# Tuning a minibinder against an AraC family regulator

The target is an AraC family transcriptional regulator from Actinomycetes.

Target sequence: MTSIQQTQQLHQVREDRPQRAVIVNEMISDRFEIYHVDSQVIEHAQLHYHDFHEINLVLQGTGLFHLGGSEYTTEAGTVTFAHSNDLHNIVRQSSQYYERAYIYVREQFLKSRSTPHTNLNACFESNGKPTSRVIKMDPADLRRHIDLLDQEPDDSYGSDLEYERKFLDFMVDLNRAVADGGTDVVPHSKPMSALITNVMEYISEHLNDDLSLDAIADRFFINKYYLSRQFKKSTGLNLHEFIVKKRLLKSKELLRSYGSAQNIYKQCGFSSYTHFLRCFKQEFHMTTKEFLRESDNAGVVHFAPHE

Starting binder sequence: MALEPSRKVINGYFVAYVFRFPPGASEEAIDEVIADLRRFAAEHPRVRVRVFNDPHDGKLAVKIYRVSKRLLRRLRR

Predicted structure:
């Protein structure tokens, strides 16, 4: 079976079972987290997004990847950069020996380690704007870095900084590869329309505004029932659900900055405090108070745990 | 209920694990386990528990860091 035939079979399966997009609230660290996964079969990876950057590294195996409304084939050496809040998933053409690593990293952490000479966040940017992308690197280089990062840190003096150094070395190499113009991977197809991509970007930039179906349809000069159907087809969510989820993601950012749900719920686009609190708990499986307590510990005490 | 470990997480300071609930677990059983884990974390302030929708299978999962070897064995059985 050719690569095109395999891609067509996987694409057909996905169109028969629309995916409901979800927010991933897995990351605890205020810096970075590294996952190394081997021999795992991912048959129906969920379309998802979250408030941190994600880097996926294919070490072995082949498959499909959806990012920013585009579909890519993957192979050993494929590296994907999903900027925060961008929709993505992984669909792989399975074998028992699919191996990848992925990194969750906070934009603020990358900025805090950047200098005027070195922008570690550049791999998530183009012309100063958040950008997702796919590149190809030498699989041996990826494996070398992952092997070093698989060495668990301990509580000895300097172990935390030595581990962070290994991570920053990798981030420098990733940014060098992105800057090398010959590494870009061209998408296989674009299953999500430019319209839906533009609608999602508009929503993300205007969370405080009137985002009713009528207002968005008028803004894009389209029929509102067509918009509703296409949006559901592409994201698995109706427009209202997507807007609520985006507002909840914004609220986490505002809570970290201002420390009080009472002070911020209107700024993220909610009109009712009680409704906001319920939606937050339902989505994140924690209260805003629990979130703030965890964030305070992580920002001051929680993630400096060597005692 | 025996939780199924799915992946290990390495952070610059610690190691954490992601666990999945067994197939067929009822919503009540899942809620009870989550409540038990949160009570445990309240009594052990260095332990953190995060409940989330796992994008790898679309199901609810639990991430735990600084889990003791005793708790880890309990969660796997």
């Amino acid at each position: 079976m050719t690569s095109i035939q395999q891609t067509q079979q996987l694409h057909q399966v996905r169109e028969d079972r629309p995916q409901r997009a979800v927010i991933v609230n897995e990351m605890i660290s205020d810096r970075f987290e590294i996952y190394h996964v081997d021999s795992q079969v991912i048959e129906h990876a969920q379309l998802h997004y979250h408030d941190f950057h994600e880097i996926n590294l294919v070490l072995q195996g082949t498959g499909l990847f959806h990012l920013g409304g585009s579909e890519y084939t993957t192979e050993a050496g494929t590296v994907t950069f999903a900027h925060s809040n961008d929709l993505h998933n992984i669909v792989r053409q399975s074998s028992q020996y699919y191996e990848r690593a992925y990194i969750y990293v906070r934009e603020q952490f990358l900025k805090s380690r950047s200098t005027p000479h070195t922008n570690l966040n550049a791999c998530f940017e183009s012309n100063g704007k958040p950008t997702s992308r796919v590149i190809k690197m030498d699989p041996a280089d990826l494996r070398r870095h992952i092997d070093l990062l698989d060495q668990e840190p301990d509580d000895s003096y300097g172990s935390d900084l030595e581990y962070e150094r290994k991570f920053l070395d990798f981030m420098v190499d990733l940014n060098r590869a992105v800057a090398d113009g010959g590494t870009d991977v061209v998408p296989h197809s674009k299953p999500m329309s430019a319209l839906i991509t533009n609608v999602m970007e508009y929503i993300s930039e205007h969370l405080n505004d009137d985002l009713s179906l009528d207002a968005i349809a008028d803004r894009f000069f389209i029929n509102k029932y067509y918009l509703s159907r296409q949006f559901k087809k592409s994201t698995g969510l109706n427009l209202h659900e997507f807007i609520v989820k985006k507002r909840l993601l914004k609220s986490k950012e505002l809570l970290r900055s201002y420390g009080s749900a009472q002070n911020i719920y209107k700024q993220c686009g909610f009109s009712s405090y009680t409704h906001f609190l319920r939606c937050f708990k339902q989505e994140f499986h924690m209260t805003t108070k629990e979130f703030l307590r965890e964030s305070d510990n992580a920002g001051v005490v929680h993630f400096a745990p060597h005692e | 209920m025996a939780l199924e470990p799915s992946r290990k997480v390495i952070n610059g300071y610690f190691v954490a694990y992601v666990f999945r609930f067994p197939p067929g677990a009822s919503e009540e059983a899942i809620d009870e386990v989550i409540a038990d884990l949160r009570r445990f974390a309240a009594e052990h302030p260095r332990v953190r528990v995060r409940v989330f929708n796992d994008p790898h299978d679309g199901k609810l999962a639990v991430k735990i860091y600084r889990v003791s070897k005793r708790l880890l064995r309990r969660l796997r059985r």

Every structure and binding outcome here comes from computation, and none has been measured.

## Step 1: V9F

The binder's V9, on its first strand, rests against the target's E33 and Y35. How does V9F affect predicted recognition of the target?

Prediction: Recognition suffers, and the starting design remains the parent.

The variant has no reliable bound pose, so its contacts are unknown. A phenyl ring may be too large for the space valine occupies.

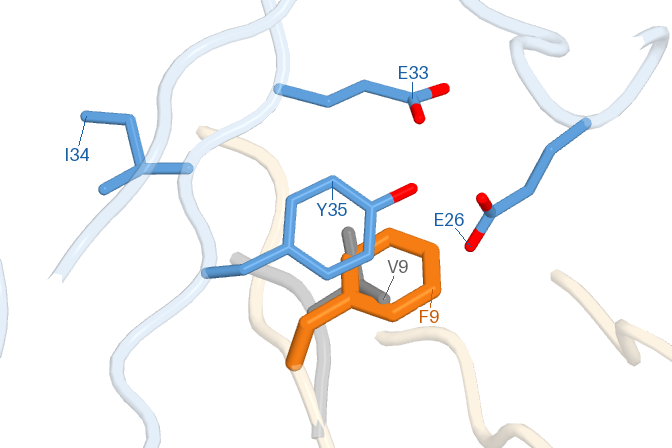
V9F laid onto the parent's pose, with the old side chain gray, the new one orange, and target residues E26, E33, I34 and Y35 blue. Only one of the repeated predictions is pictured each time, with dashes for its possible hydrogen bonds; a bond that most other predictions lack is treated as absent in the text.

## Step 2: I10T and L60I

On the binder's first strand, I10 pairs its backbone with target I34 and leans on target D150 and Y163. L60, on its fourth strand, has no lasting contact. Do I10T and L60I improve modelled binding?

Prediction: Yes, an improvement. Both mutations enter the parent.

T10 keeps the I34 pairing and D150 contact, and hydrogen bonds to target Y163 and the L149 backbone. I60 only grazes target R20 and V22. The pose shifts, and binder K8 gains a backbone pairing with target H36 and a salt bridge to D150, while binder N11 loses hydrogen bonds and R50 a salt bridge.

Threonine plausibly fits because it keeps a strand-friendly branched shape and offers a hydroxyl to polar neighbours, though neither mutation is tested alone.

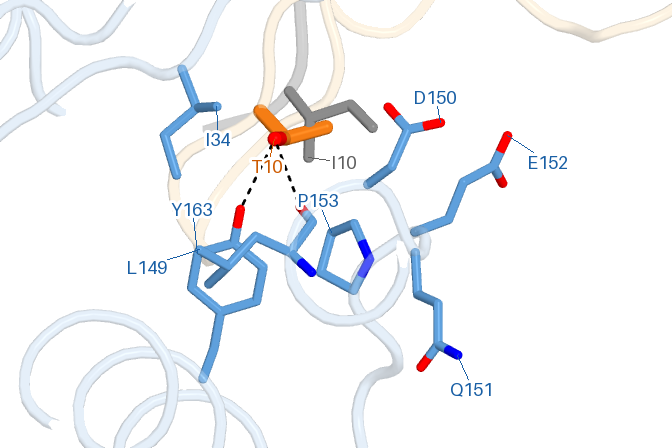
I10T among target residues I34, L149, D150 and Y163.

## Step 3: G12P, E27D and V67L

The binder's loop residue G12 brushes target P153 and Y163. E27, on its first helix, touches target R17 and forms a salt bridge with R20, while V67, on its fourth strand, has no regular partner. What is expected of G12P, E27D and V67L together?

Prediction: Binding is likely impaired relative to the parent, which stays.

P12 settles against target F32, D160 and Y163, D27 forms salt bridges with both arginines, and L67 stays out of contact. Among other changes, binder T10 loses its packing against target D150, and binder N11 its backbone hydrogen bond to target R31. Proline may strain the loop, but the cause is not isolated.

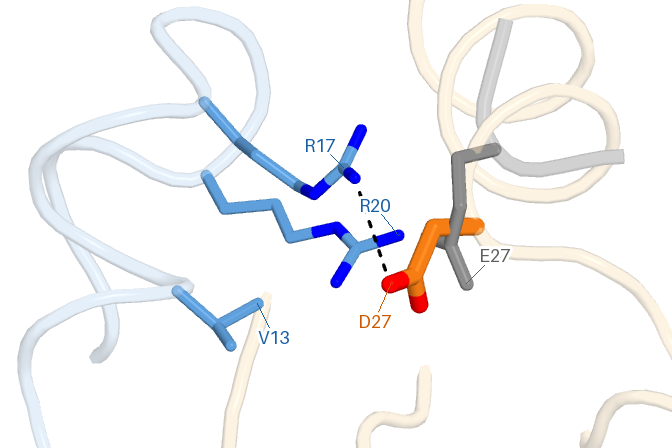
E27D with target residues V13, R17 and R20.

## Step 4: Y13D, F14Y and E27D

The binder's loop residue Y13 lies against target R31 and D160, and F14, on its second strand, against target E33. Binder E27 still engages target R17 and R20. Do Y13D, F14Y and E27D make the modelled binder less effective?

Prediction: No, more effective. All three are carried forward.

D13 forms a salt bridge with target R31, and Y14 adds a hydrogen bond to target E33 while keeping its packing. In the shifted pose, binder D27 leaves the interface and binder D31 loses its salt bridge to target R20, while binder R50 regains one with target E294. Giving R31 and E33 complementary partners is a plausible source of the gain, though the credit cannot be divided.

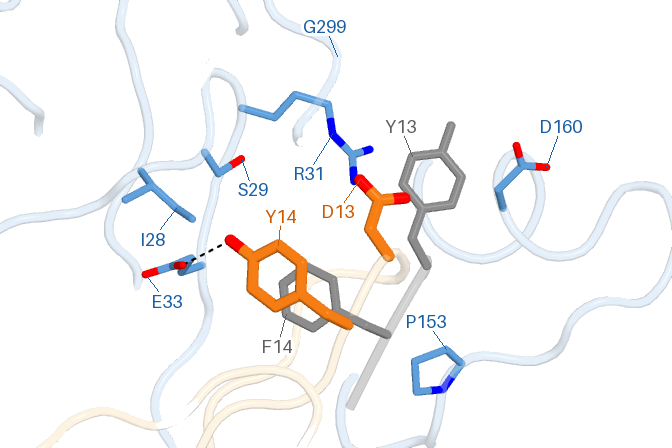
Y13D and F14Y beside target residues R31, E33 and D160.

## Step 5: R7N, D27F and P55K

R7, on the binder's first strand, lies across target Y35, V37 and Y102 and hydrogen bonds to the last. Binder D27 has no stable contact, and its loop residue P55 touches target H48 and pairs backbones with Q46. True or false: with R7N, D27F and P55K, predicted binding is weaker than the parent's?

Prediction: True, far weaker. The parent is unchanged.

No dependable pose emerges. Asparagine lacks arginine's reach and lysine lacks proline's rigidity, so either could undo contacts, and an exposed phenylalanine might also contribute.

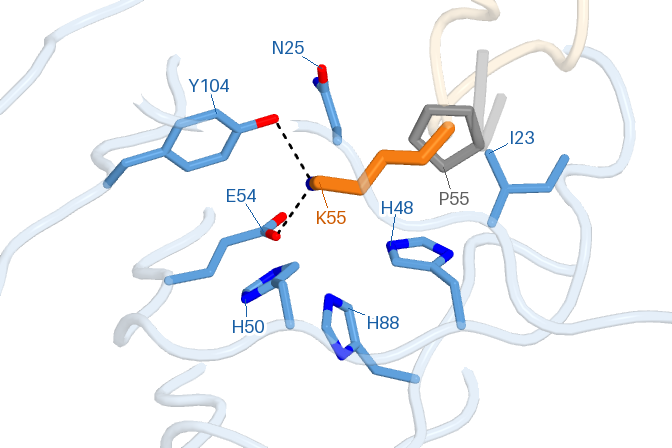
P55K with target residues including N25, H48 and Y104.

## Step 6: S6A, Y14H and D27T

S6, on the binder's first strand, skims target H36 and V37. Binder Y14 touches and hydrogen bonds to target E33, and binder D27 has no partner. Would S6A, Y14H and D27T leave computed binding unaffected?

Prediction: No, binding would drop sharply. None is kept.

The variant cannot be placed with confidence. Histidine may be too short to reach E33 as tyrosine does, but the other mutations remain suspects.

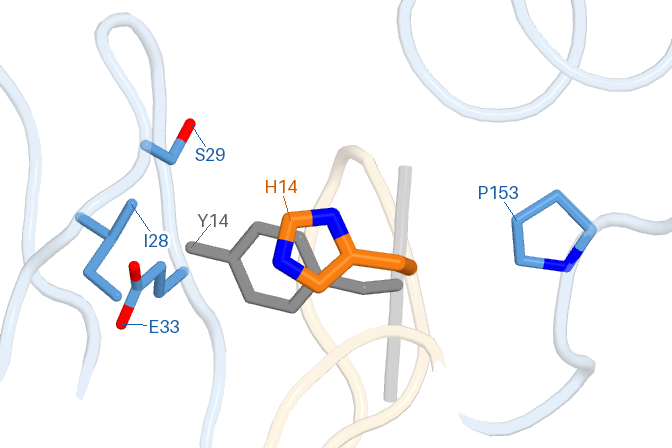
Y14H near target residues I28, S29, E33 and P153.

## Step 7: V9W and T10W

Binder V9 sits against target E33 and Y35. Its neighbour T10 hydrogen bonds to target H36, Y163 and the backbones of I34 and L149. What do V9W and T10W do to predicted recognition?

Prediction: Recognition suffers badly, so the parent stands.

There is no trustworthy pose to inspect. Two bulky indole rings probably keep this strand from lying alongside the target's, and threonine's hydroxyl is gone too.

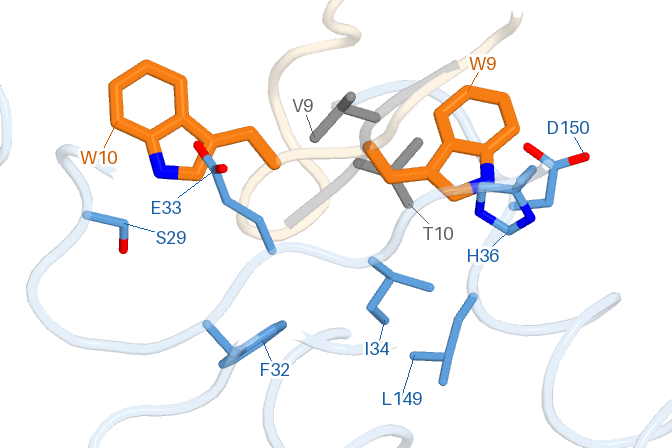
V9W and T10W laid onto the parent's pose, near target residues E33, I34, H36, L149 and D150.

## Step 8: V15A

V15, on the binder's second strand, nestles against target E152 and P153. Is V15A an improvement in expected binding?

Prediction: No, a large regression. Valine stays.

A15 makes no lasting contact, the pose moves, and binder P55 loses its backbone pairing with target Q46. Alanine seems too small to supply packing that helps position the binder.

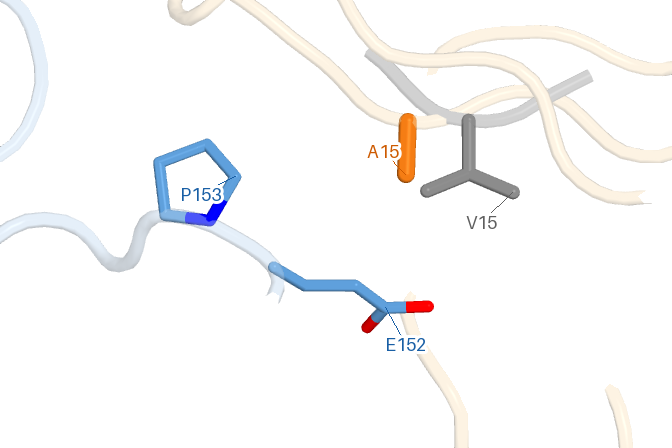
V15A beside target residues E152 and P153.

## Step 9: V9I, D27S and N53L

Binder V9 contacts target E33 and Y35, while binder D27 is free of steady contacts. N53, on the binder's third strand, just reaches target I23. How should V9I, D27S and N53L together compare with the parent?

Prediction: Binding is likely impaired, and the set is dropped.

I9 keeps valine's partners, and neither S27 nor L53 engages the target. As the pose shifts, binder R7 gains a salt bridge to target E26 and binder P55 comes away from target H48. Even one extra carbon at position 9 may disturb the fit, although this step cannot single it out.

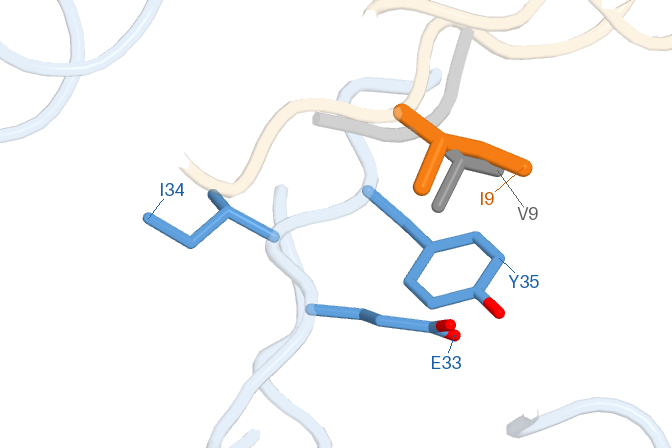
V9I against target residues E33, I34 and Y35.

## Step 10: N11D

N11, in the loop after the binder's first strand, hydrogen bonds through its backbone to target R31. It also rests on target F32 and bonds to that residue's backbone. Is N11D predicted to make the binder less effective?

Prediction: Yes, much less effective. The parent keeps N11.

No convincing pose is found. Aspartate has nearly the same shape, but its charged side chain cannot donate a hydrogen bond, which may be what the F32 backbone needs.

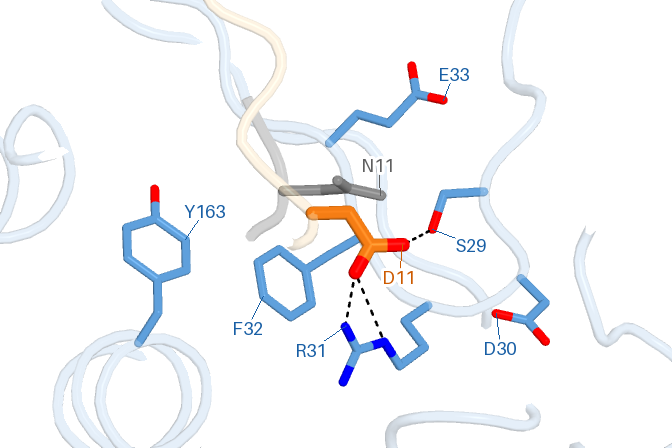
N11D among target residues S29, D30, R31, F32 and E33.

## Step 11: A35E, R38E and H56R

A35 and R38, on the binder's first helix, have no consistent contacts. Its loop residue H56 hydrogen bonds to target R100. True or false: A35E, R38E and H56R loosen modelled binding?

Prediction: True, by a wide margin. All three are discarded.

R56 touches target A45 but puts a positive charge near R100, and binder Y14 loses its packing against target E33. Neither new glutamate engages the target. Repulsion between the arginines is a reasonable explanation, though the more acidic helix could matter too.

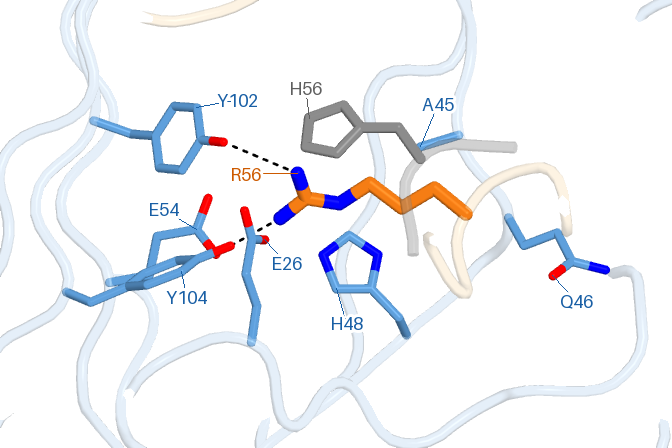
H56R, with the parent laid onto the new pose, near target residues A45, Q46, H48 and Y102.

## Step 12: V9W

Binder V9, which lies against target E33 and Y35, now changes alone. Is it true that V9W would leave predicted binding unaffected?

Prediction: No, binding would fall steeply. The parent stays.

Again no reliable pose forms. This mutation could account for the loss in step 7 without T10W. Together with V9F, it suggests that the site has no room for an aromatic ring.

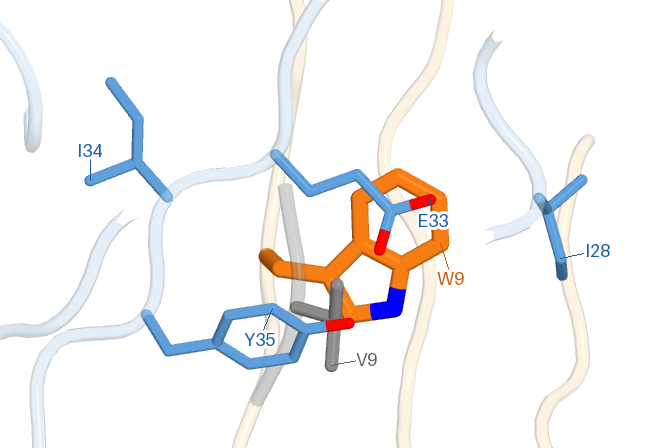
V9W with target residues I28, E33, I34 and Y35.

## Step 13: A35Y and R38S

Neither A35 nor R38 on the binder's first helix holds a contact with the target. How do A35Y and R38S affect modelled recognition?

Prediction: Recognition suffers, and neither is retained.

Y35 finds no partner, while S38 meets target F303. The pose shifts and binder K8 gains packing against target D150, but binder Y14 loses its packing against target E33 and binder P55 its pairing with target Q46. These helix positions appear to influence the interface indirectly.

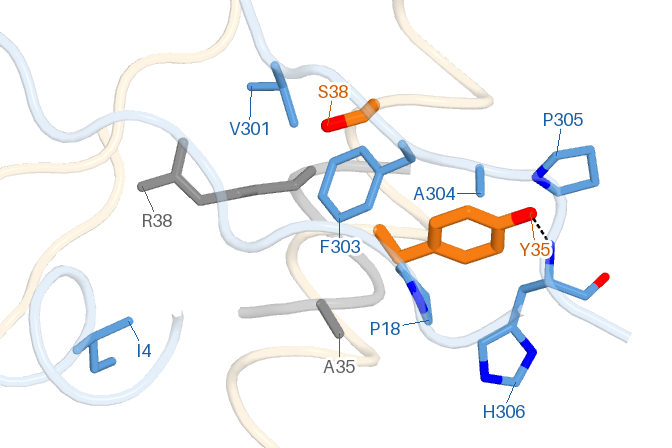
A35Y and R38S with target residues including V301, F303 and P305.

## Step 14: D54I

D54, at the end of the binder's third strand, has no persistent target contact. Does D54I improve computed binding?

Prediction: No, a large regression. Aspartate stays.

I54 has no target partner either, yet the pose moves and neighbouring P55 loses its contacts with target Q46 and H48. Aspartate often stabilises turns, so it may be shaping this binder loop.

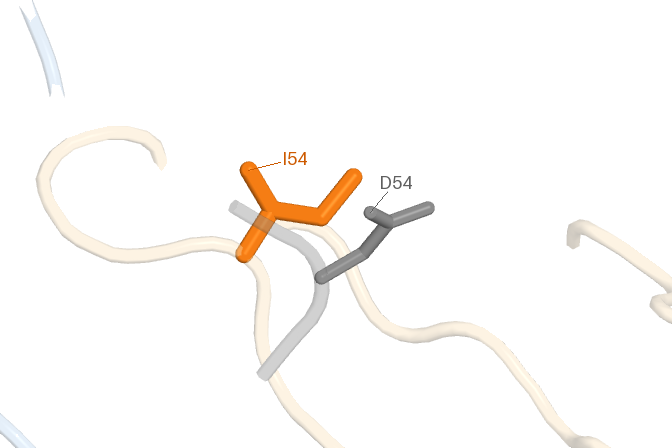
D54I, with the parent laid onto the new pose and no target residue close enough to draw.

## Step 15: N53L

N53, on the binder's third strand, makes only glancing contact with target I23. What is the expected outcome of N53L by itself?

Prediction: Binding is likely improved, and this variant becomes the parent.

L53 has no steady target contact, so its own contacts do not explain the gain. The pose shifts, bringing binder K8 and T10 against target D150 and binder S68 against target P153. Leucine may help by settling the binder's sheet. The loss in step 9 now points to V9I, D27S or the combination.

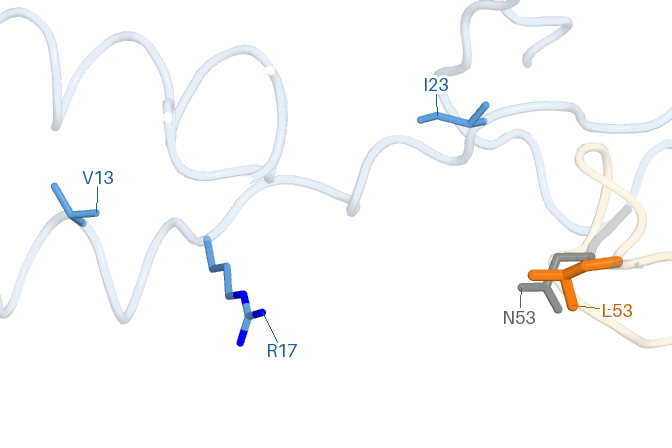
N53L with target residues V13, R17 and I23.

## Step 16: K8R, G12P and I60L

K8, on the binder's first strand, pairs backbones with target H36 and forms a salt bridge with D150. Binder G12 lightly touches target P153 and Y163, and binder I60 has no stable contact. Do K8R, G12P and I60L make the modelled binder less effective?

Prediction: No, about equally effective. The parent is retained.

R8 keeps the H36 pairing, bonds to the D150 backbone and moves its salt bridge to target E152. P12 lies against target R31, F32, D160 and Y163, while L60 stays clear. In the shifted pose, binder S6 pairs with target D38, but binder V9 loses target E33 and binder T10 trades some partners. Gains and losses seem to cancel.

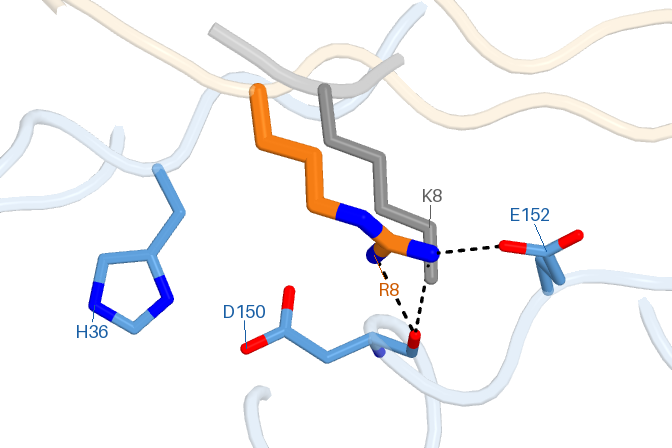
K8R beside target residues H36, D150 and E152.

## What this target wants from a binder

The best design comes from step 15 and carries I10T, Y13D, F14Y, E27D, N53L and L60I. It is predicted to bind far better than the start, with a confidently modelled interface.

Final binder sequence: MALEPSRKVTNGDYVAYVFRFPPGASDEAIDEVIADLRRFAAEHPRVRVRVFLDPHDGKIAVKIYRVSKRLLRRLRR

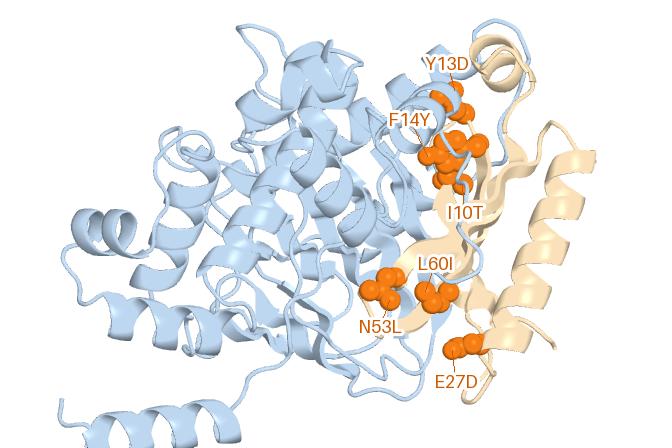
The final complex, with the target pale blue, the binder pale orange, and side chains that differ from the start as orange spheres.

The predictions favor a first strand that pairs with the target's backbone at I34 and H36. Along it, the binder does best with a long arginine at 7, a positive charge at 8 near target D150 and E152, a compact valine at 9 and a hydrogen-bonding threonine at 10.

Next come an amide at binder position 11 for the target's F32 backbone, an acid at 13 for target R31, a tyrosine at 14 for target E33, and valine's bulk at 15 for target E152 and P153. The evidence at 9, 11 and 15 comes from single mutations, while the other preferences are inferred from combinations.

A second patch joins binder P55 and H56 to target H48, R100 and Y102. The predictions favor L53 and D54 just before that binder loop, although neither holds a target contact. Binder R50, F52, K63, Y65 and S68 to R70 also touch the target but are never varied.

The predictions argue against aromatic rings at binder position 9, aspartate at 11, alanine at 15 and isoleucine at 54. Less certainly, they discourage a positive charge beside target R100 and replacing binder A35 and R38 together.